User: The target is the bacterial CRISPR-associated protein Csx3: MITFNATTADTYTLIHFEIEGGVCSPGDLENLQPPKVDSSKGVVLSGRGPVWLYGCLLHHYHPAAWAATRDDRHGRDGRPAAVVVMSHAKAVKSGQVILMDKDNLEKE

The starting nanobody, numbered sequentially like the target, is: EVQLVESGGGLVQAGGSLRLSCAASGSTIEGTFMRWYRQAPGKQRELVASIGYLGTTKYVDSVKGRFTISRDNAENTLYLQMNSLKPEDTAVYYCWDYILVEGNLRYWGQGTQVTVSS

Predicted structure:
């Protein structure tokens, strides 16, 4: 079973997925229910899982202003990083590395 | 260095209008995620309005229909048009910009006072 946790930051939503038991199959996509997000913000995807699950989630979140995938290899200063893989926004470029911000002061 | 400078605050009668400006220098604001916040005496700073990466605007319920956030890319300036002002809108208003570069920096203006008298 694939579960999701959504955490709202100032300008993006962090979508973290977990695969119960560490194993999933392509058939699990049939009933996938990723959380709704504020499309005026970006989306950062996080979780250990197969490439095809990331492909599915990126397609699902295509309406967001931009989408990135977490990549701890680019982290620094104690902050994880994400790589922007898709963007509709002028100020945000595909291939841009961002540091994930743990100070979330969003109060909507 | 990025600087945000608010202006346009002042004293106004209830029912009146003001337009706040936030002039940005040291960075282009086009396509950035920006907000107006306000802080009344003795209260926490609260979100008022936001304009997202693609220009989508959002408002807190208490100002919907009365306030309009907008961005003039040519003047590199963020605006807040405030109509039908109420005494409860009295606060210091702050401009906020989130610049998504390495380090992900938040910038605050110094604030402009808005006072709405009955």
């Amino acid at each position: 079973m694939i579960t999701f946790n959504a955490t709202t930051a100032d300008t993006y939503t962090l979508i973290h997925f977990e695969i119960e038991g560490g194993v999933c199959s392509p058939g699990d996509l049939e009933n996938l229910q990723p959380p709704k997000v504020d499309s005026s913000k970006g989306v950062v995807l996080s979780g250990r899982g197969p490439v095809w699950l990331y492909g599915c989630l990126l397609h699902h979140y295509h309406p967001a202003a931009w989408a990135a995938t977490r990549d701890d290899r680019h982290g620094r200063d104690g902050r994880p990083a994400a790589v922007v893989v898709m963007s509709h926004a002028k100020a945000v470029k595909s291939g841009q590395v961002i540091l994930m911000d743990k100070d979330n002061l969003e109060k909507e | 260095e990025v600087q945000l400078v608010e202006s346009g605050g002042g004293l106004v009668q209830a029912g009146g209008s003001l337009r706040l400006s936030c002039a940005a220098s040291g960075s282009t604001i086009e396509g950035t995620f920006m907000r107006w916040y306000r802080q009344a005496p003795g209260k926490q700073r609260e979100l008022v309005a936001s304009i997202g990466y693609l220009g989508t605007t959002k408002y807190v319920d208490s100002v919907k229909g009365r306030f309009t956030i907008s961005r003039d890319n040519a003047e590199n300036t963020l605006y807040l048009q405030m109509n039908s002002l109420k005494p409860e809108d009295t606060a210091v208003y702050y401009c906020w910009d989130y610049i998504l570069v390495e380090g992900n920096l938040r910038y605050w203006g110094q604030g402009t006072q808005v006072t709405v008298s009955s």

Expert: All structures and binding changes here are computed predictions of each variant's interface, not measurements.

User: What happens with the binder mutations L to Y at position 54 and R to L at position 106?

Expert: They give a large predicted loss. Binder L54 sits against target A65, H88 and A89, while binder R106 forms salt bridges with target D10 and D101. Leucine cannot keep those bridges, but the mutant has no reliable placement, and either mutation could be responsible.

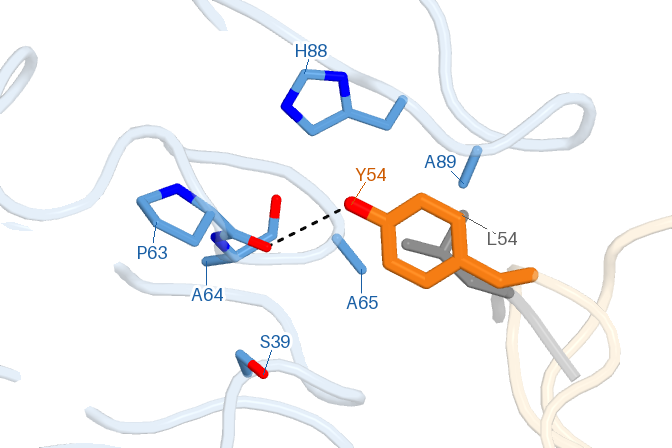
L to Y at position 54 near target A65, H88 and A89, with the old side chain gray, the new orange and target residues blue. Each close-up shows one of several predicted models, with close polar atoms joined by dashes; the text counts only contacts that most of the models share.

User: What about G to E at position 103?

Expert: The design ranks about the same. Glutamate keeps the backbone hydrogen bond to target R79 and adds a salt bridge to target R76, without evident benefit. The start remains the running best.

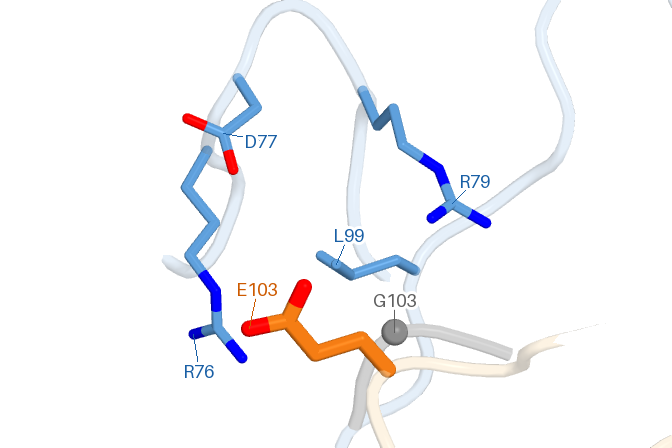
G to E at position 103, beside target R76 and R79.

User: And L to V at position 54 with L to I at position 100?

Expert: That is a poorer predicted binder. Binder L100 nestles against target W66, V92 and I98. Both replacements branch nearer the backbone and may fit the leucines' sites less well, though their contacts are uncertain.

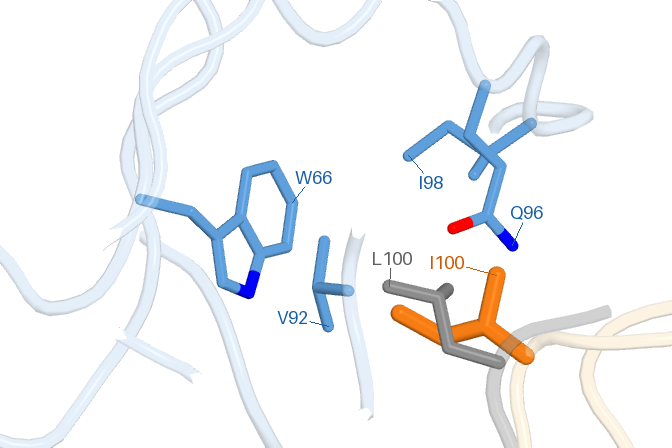
L to I at position 100, among target W66, V92 and I98.

User: How about E to Q at position 30, E to W at position 102 and N to I at position 104?

Expert: The design ranks far lower. The mutations remove the charge pairing binder E30 with target K90, and the amide with which binder N104 can bond to target L99's backbone. Binder E102 only grazes target R76. No dependable complex emerges.

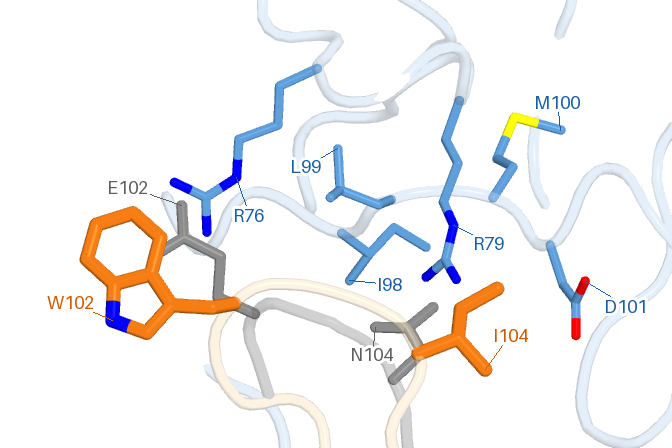
N to I at position 104 and E to W at position 102, near target R76 and L99.

User: R to L at position 35 with Y to W at position 98?

Expert: The predicted loss is large. Binder R35 holds target D10 through a salt bridge and a hydrogen bond, which leucine's side chain cannot supply. Binder Y98 rests on target T11; where tryptophan would sit is unresolved.

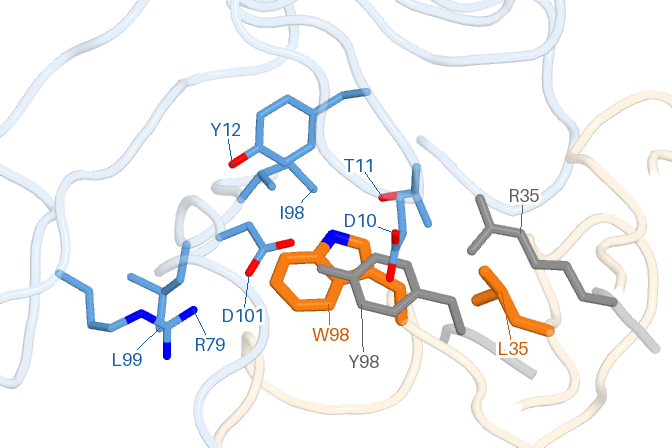
Y to W at position 98 and R to L at position 35, near target D10 and T11.

User: What of R to I at position 35, L to W at position 54 and Y to R at position 98?

Expert: This is a far poorer predicted binder. Residues touching target D10, T11 and the A65 patch all change together, and without a trustworthy pose their effects cannot be separated.

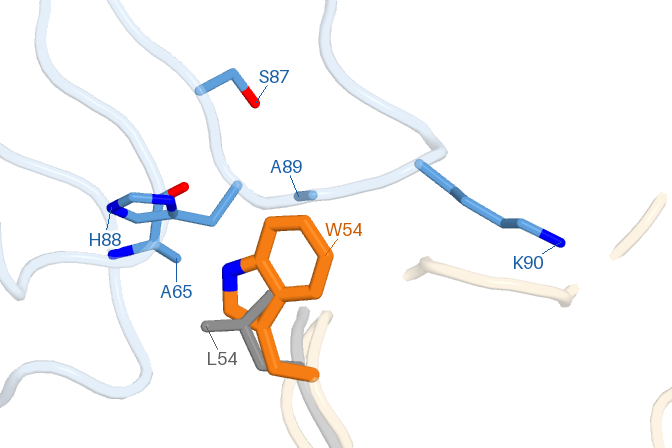
L to W at position 54, overlaid on the earlier design's pose near target A65, H88 and A89.

User: G to N at position 52 alone?

Expert: It ranks lower. Glycine just brushes target S40, and the mutant cannot be placed with confidence, so the contacts leave this loss unexplained.

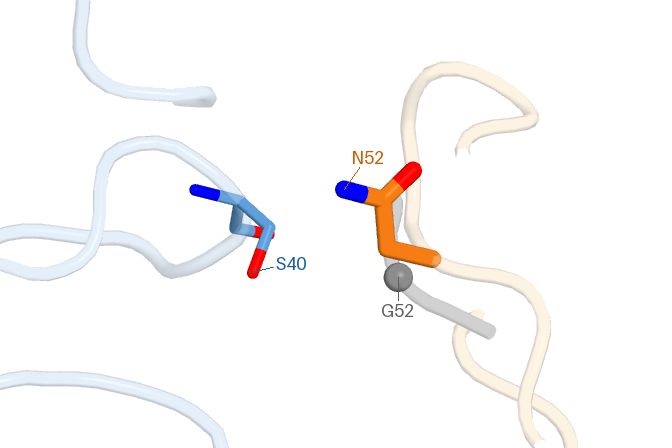
G to N at position 52, beside target S40.

User: E to M at position 30 with Y to F at position 53?

Expert: Predicted binding is essentially unchanged. Methionine gives up the salt bridge to target K90. Phenylalanine loses the hydrogen bond to target T11, but keeps the ring against T11, A65, W66, A89 and V92 and adds target K41. Neither polar contact appears indispensable.

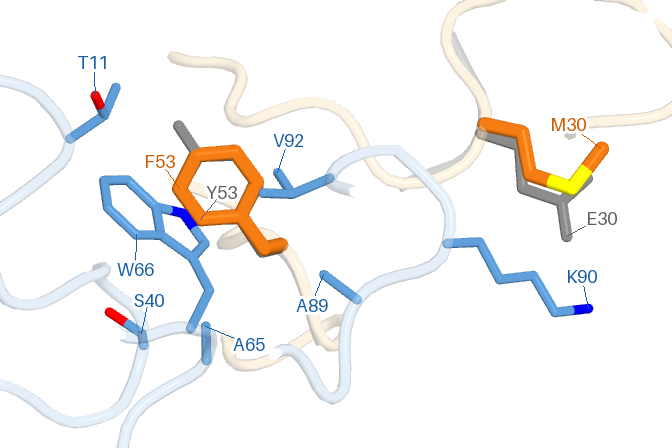
Y to F at position 53 and E to M at position 30, near target T11, W66 and K90.

User: G to V at position 31, L to I at position 54 and N to Y at position 104?

Expert: Together they bring a large predicted loss. Valine adds bulk near target A91, isoleucine reshapes the side chain facing target A65, and tyrosine replaces a hydrogen-bond partner of target L99. Any could matter, as the new arrangement is uncertain.

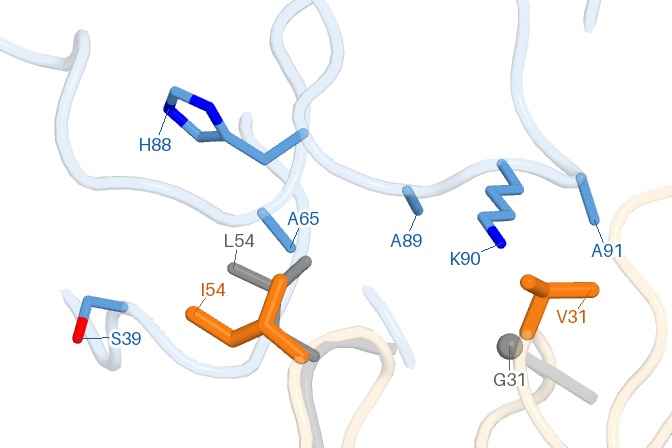
L to I at position 54 and G to V at position 31, near target A65, H88 and A91.

User: F to V at position 33 with L to W at position 54?

Expert: The pair ranks far lower. Binder F33 lies against target T11 and K41. Valine may fall short of them, or tryptophan may crowd the leucine's site, but no credible pose settles it.

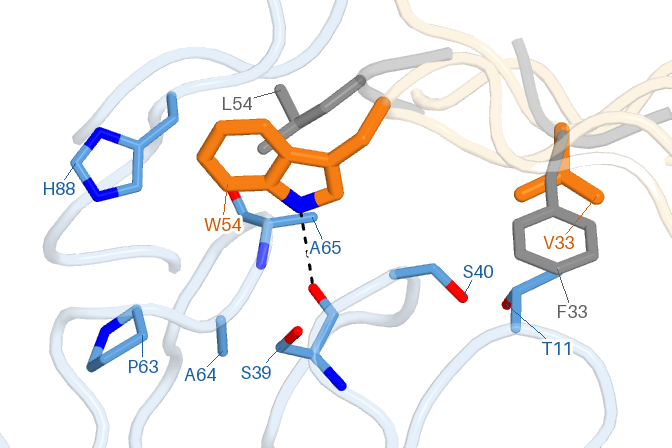
L to W at position 54 and F to V at position 33, near target T11, A65 and H88.

User: What does Y to N at position 53 do?

Expert: It makes a far poorer predicted binder, with no settled placement. Small, polar asparagine probably cannot replace a ring across the largely hydrophobic surface of target A65, W66, A89 and V92.

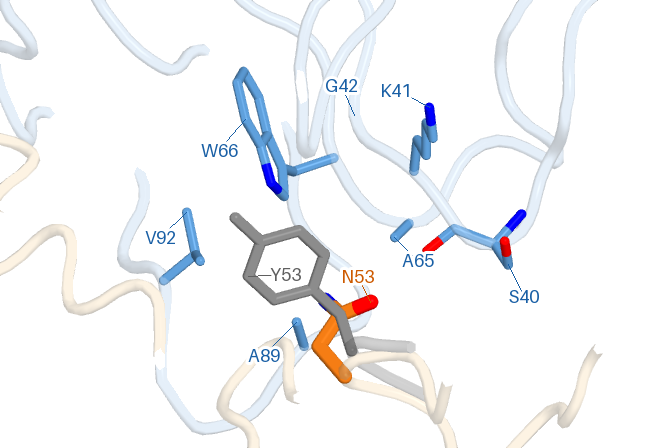
Y to N at position 53, overlaid on the earlier design's pose near target A65, W66 and V92.

User: And E to Y at position 102?

Expert: The ranking holds level. Tyrosine leans on target R76, which glutamate scarcely reaches, but the extra contact seems to count for little. The start is still the running best.

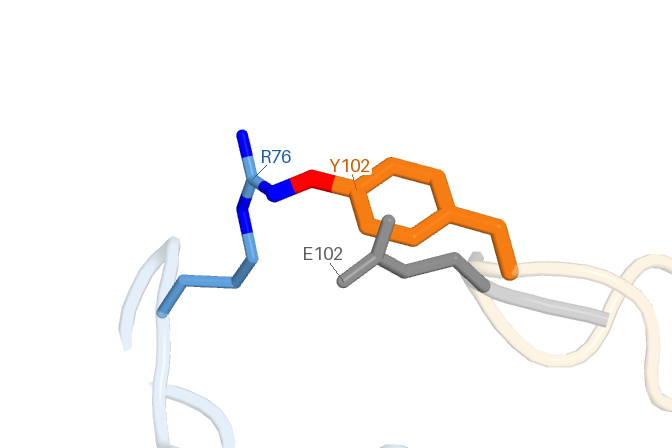
E to Y at position 102, beside target R76.

User: E to D at position 30, Y to W at position 53 and G to E at position 103?

Expert: This is a predicted gain, and all three enter the running best. Aspartate keeps the salt bridge to target K90, and glutamate the backbone bond to target R79. Tryptophan hydrogen-bonds to target T11's backbone and covers target K41, A65, W66 and V92. Its broader ring plausibly helps, though that mutation is not isolated.

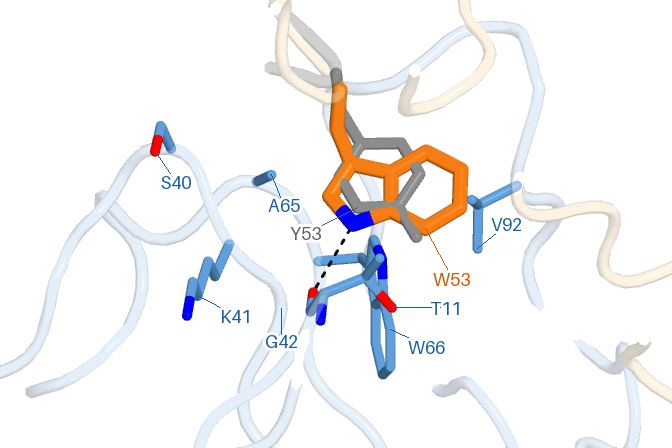
Y to W at position 53, among target T11, K41, W66 and V92.

User: From there, L to F at position 54?

Expert: The design ranks far lower and loses its well-defined pose. Phenylalanine is hydrophobic too, so the patch at target A65, H88 and A89 seems to select for leucine's shape.

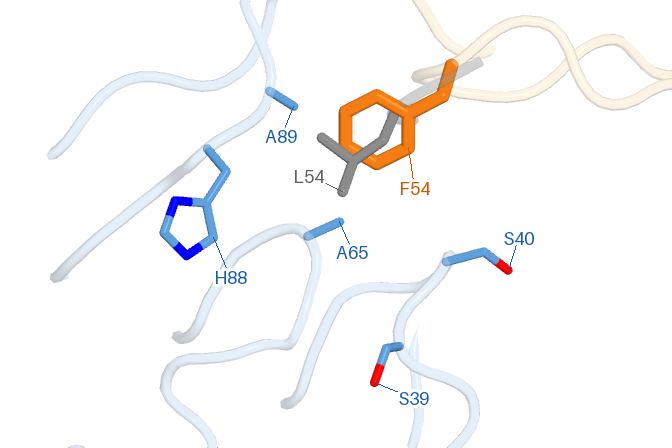
L to F at position 54, near target A65, H88 and A89.

User: F to Y at position 33 with L to Y at position 54?

Expert: A large predicted loss follows. The new contacts are unclear, but an aromatic ring facing target A65 and H88 could suffice, as with phenylalanine. That leaves the hydroxyl at binder position 33 unjudged.

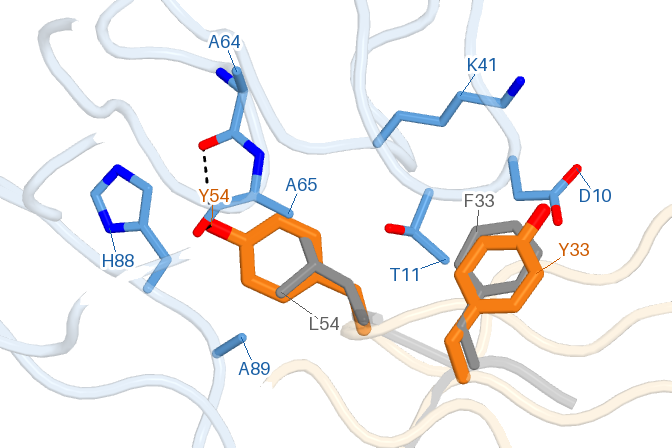
L to Y at position 54 and F to Y at position 33, near target T11, K41 and H88.

User: D to H at position 30 with G to S at position 31?

Expert: It is a much poorer predicted binder, with no reliable pose. Histidine removes the charge facing target K90, yet the earlier methionine design tolerates that. Histidine's shape, or replacing glycine near target A91, may matter more.

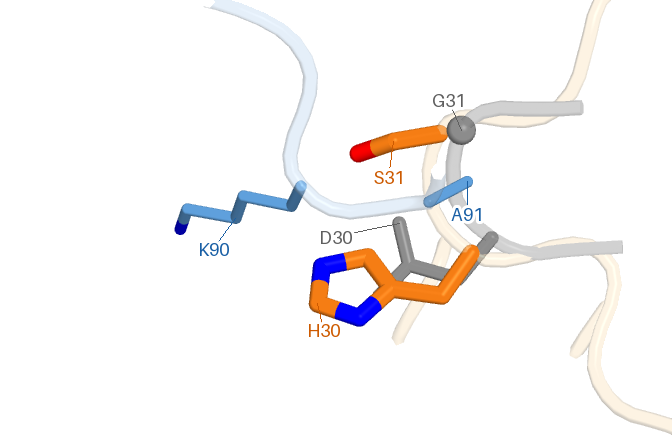
D to H at position 30 and G to S at position 31, beside target K90 and A91.

User: F to L at position 33 with G to Y at position 52?

Expert: The design ranks higher and becomes the running best. Leucine keeps contact with target T11 but leaves K41, while tyrosine covers target S40 and K41, perhaps filling space glycine leaves empty. Binder R35 no longer sits near the like-charged target K41, and binder K58 gains a hydrogen bond to target S40. Binder W53 loses its bond to target T11 but reaches A89.

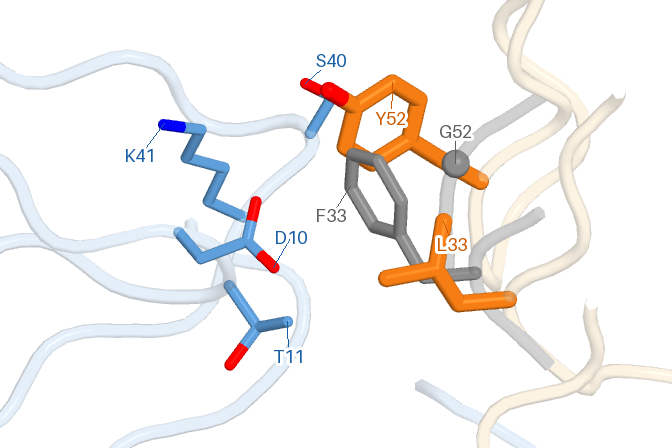
F to L at position 33 and G to Y at position 52, near target T11, S40 and K41.

User: L to Y at position 105?

Expert: That gives a predicted gain and is carried forward. Leucine has no steady contact, whereas tyrosine rests on target L99 and hydrogen-bonds to the backbone of target V97 and L99, probably anchoring CDR3 along that strand. Binder T32, L100 and R106 also pick up contacts with target A91, Q96 and D10, respectively.

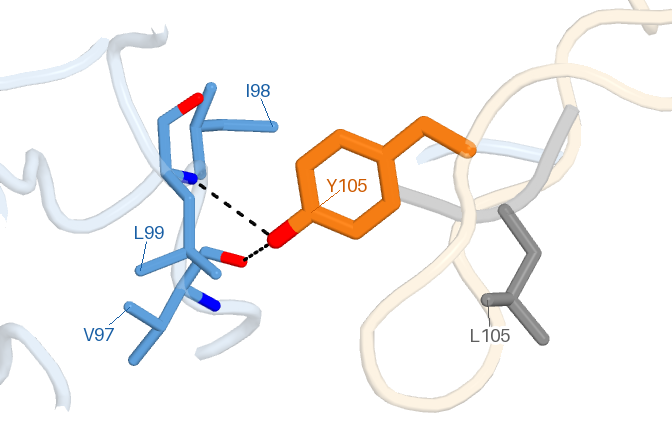
L to Y at position 105, alongside target V97, I98 and L99.

User: And L to F at position 33?

Expert: It ranks lower, so leucine stays. Both side chains touch target T11, but with phenylalanine, binder Y105 loses its bond to target V97 and binder R106 its salt bridge to target D10. The larger ring may shift how the binder sits.

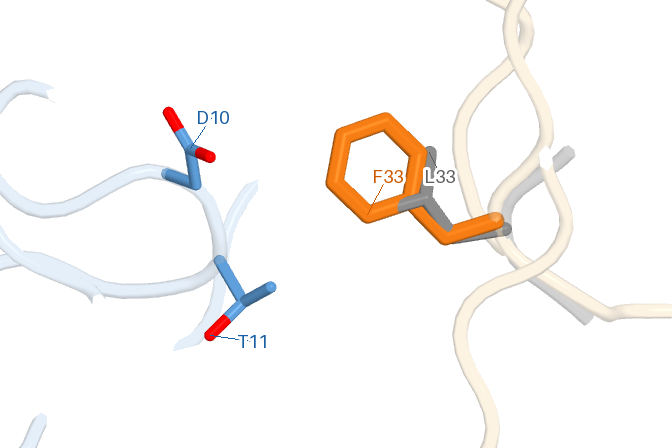
L to F at position 33, beside target D10 and T11.

User: Which design is best overall?

Expert: The one carrying D30, L33, Y52, W53, E103 and Y105 ranks far higher than the start, with a moderately confident predicted interface: EVQLVESGGGLVQAGGSLRLSCAASGSTIDGTLMRWYRQAPGKQRELVASIYWLGTTKYVDSVKGRFTISRDNAENTLYLQMNSLKPEDTAVYYCWDYILVEENYRYWGQGTQVTVSS

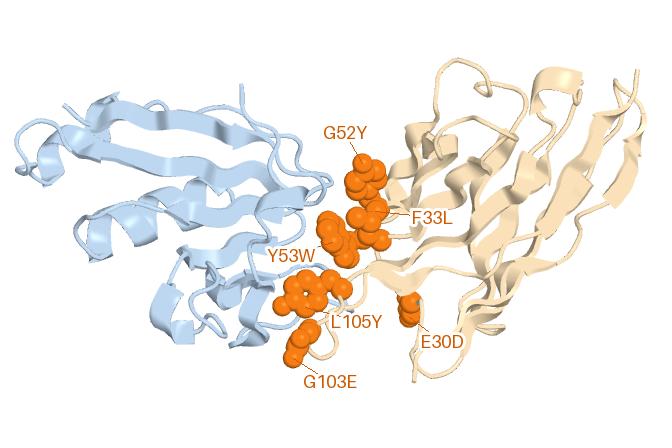
The whole complex, with Csx3 pale blue, the binder pale orange and side chains differing from the start as orange spheres.

User: What does Csx3 want from a binder?

Expert: The predictions favor an aromatic ring at binder position 53 over target A65, W66 and V92, with leucine at 54 against target H88 and A89. They also favor leucine at 33 alongside tyrosine at 52, and tyrosine at 105 bonding to the target's V97 to L99 strand. The best design retains L100 against target V92 and I98, and pairs opposite charges: binder R35 and R106 with target D10, binder K58 with target D38, and the seemingly less critical binder D30 and E103 with target K90 and R76.

They disfavor asparagine at binder position 52 or 53 and phenylalanine at 54. Every design replacing binder G31, R35, L54 or N104 ranks lower, so these are safer kept, although among them only L54 is changed on its own.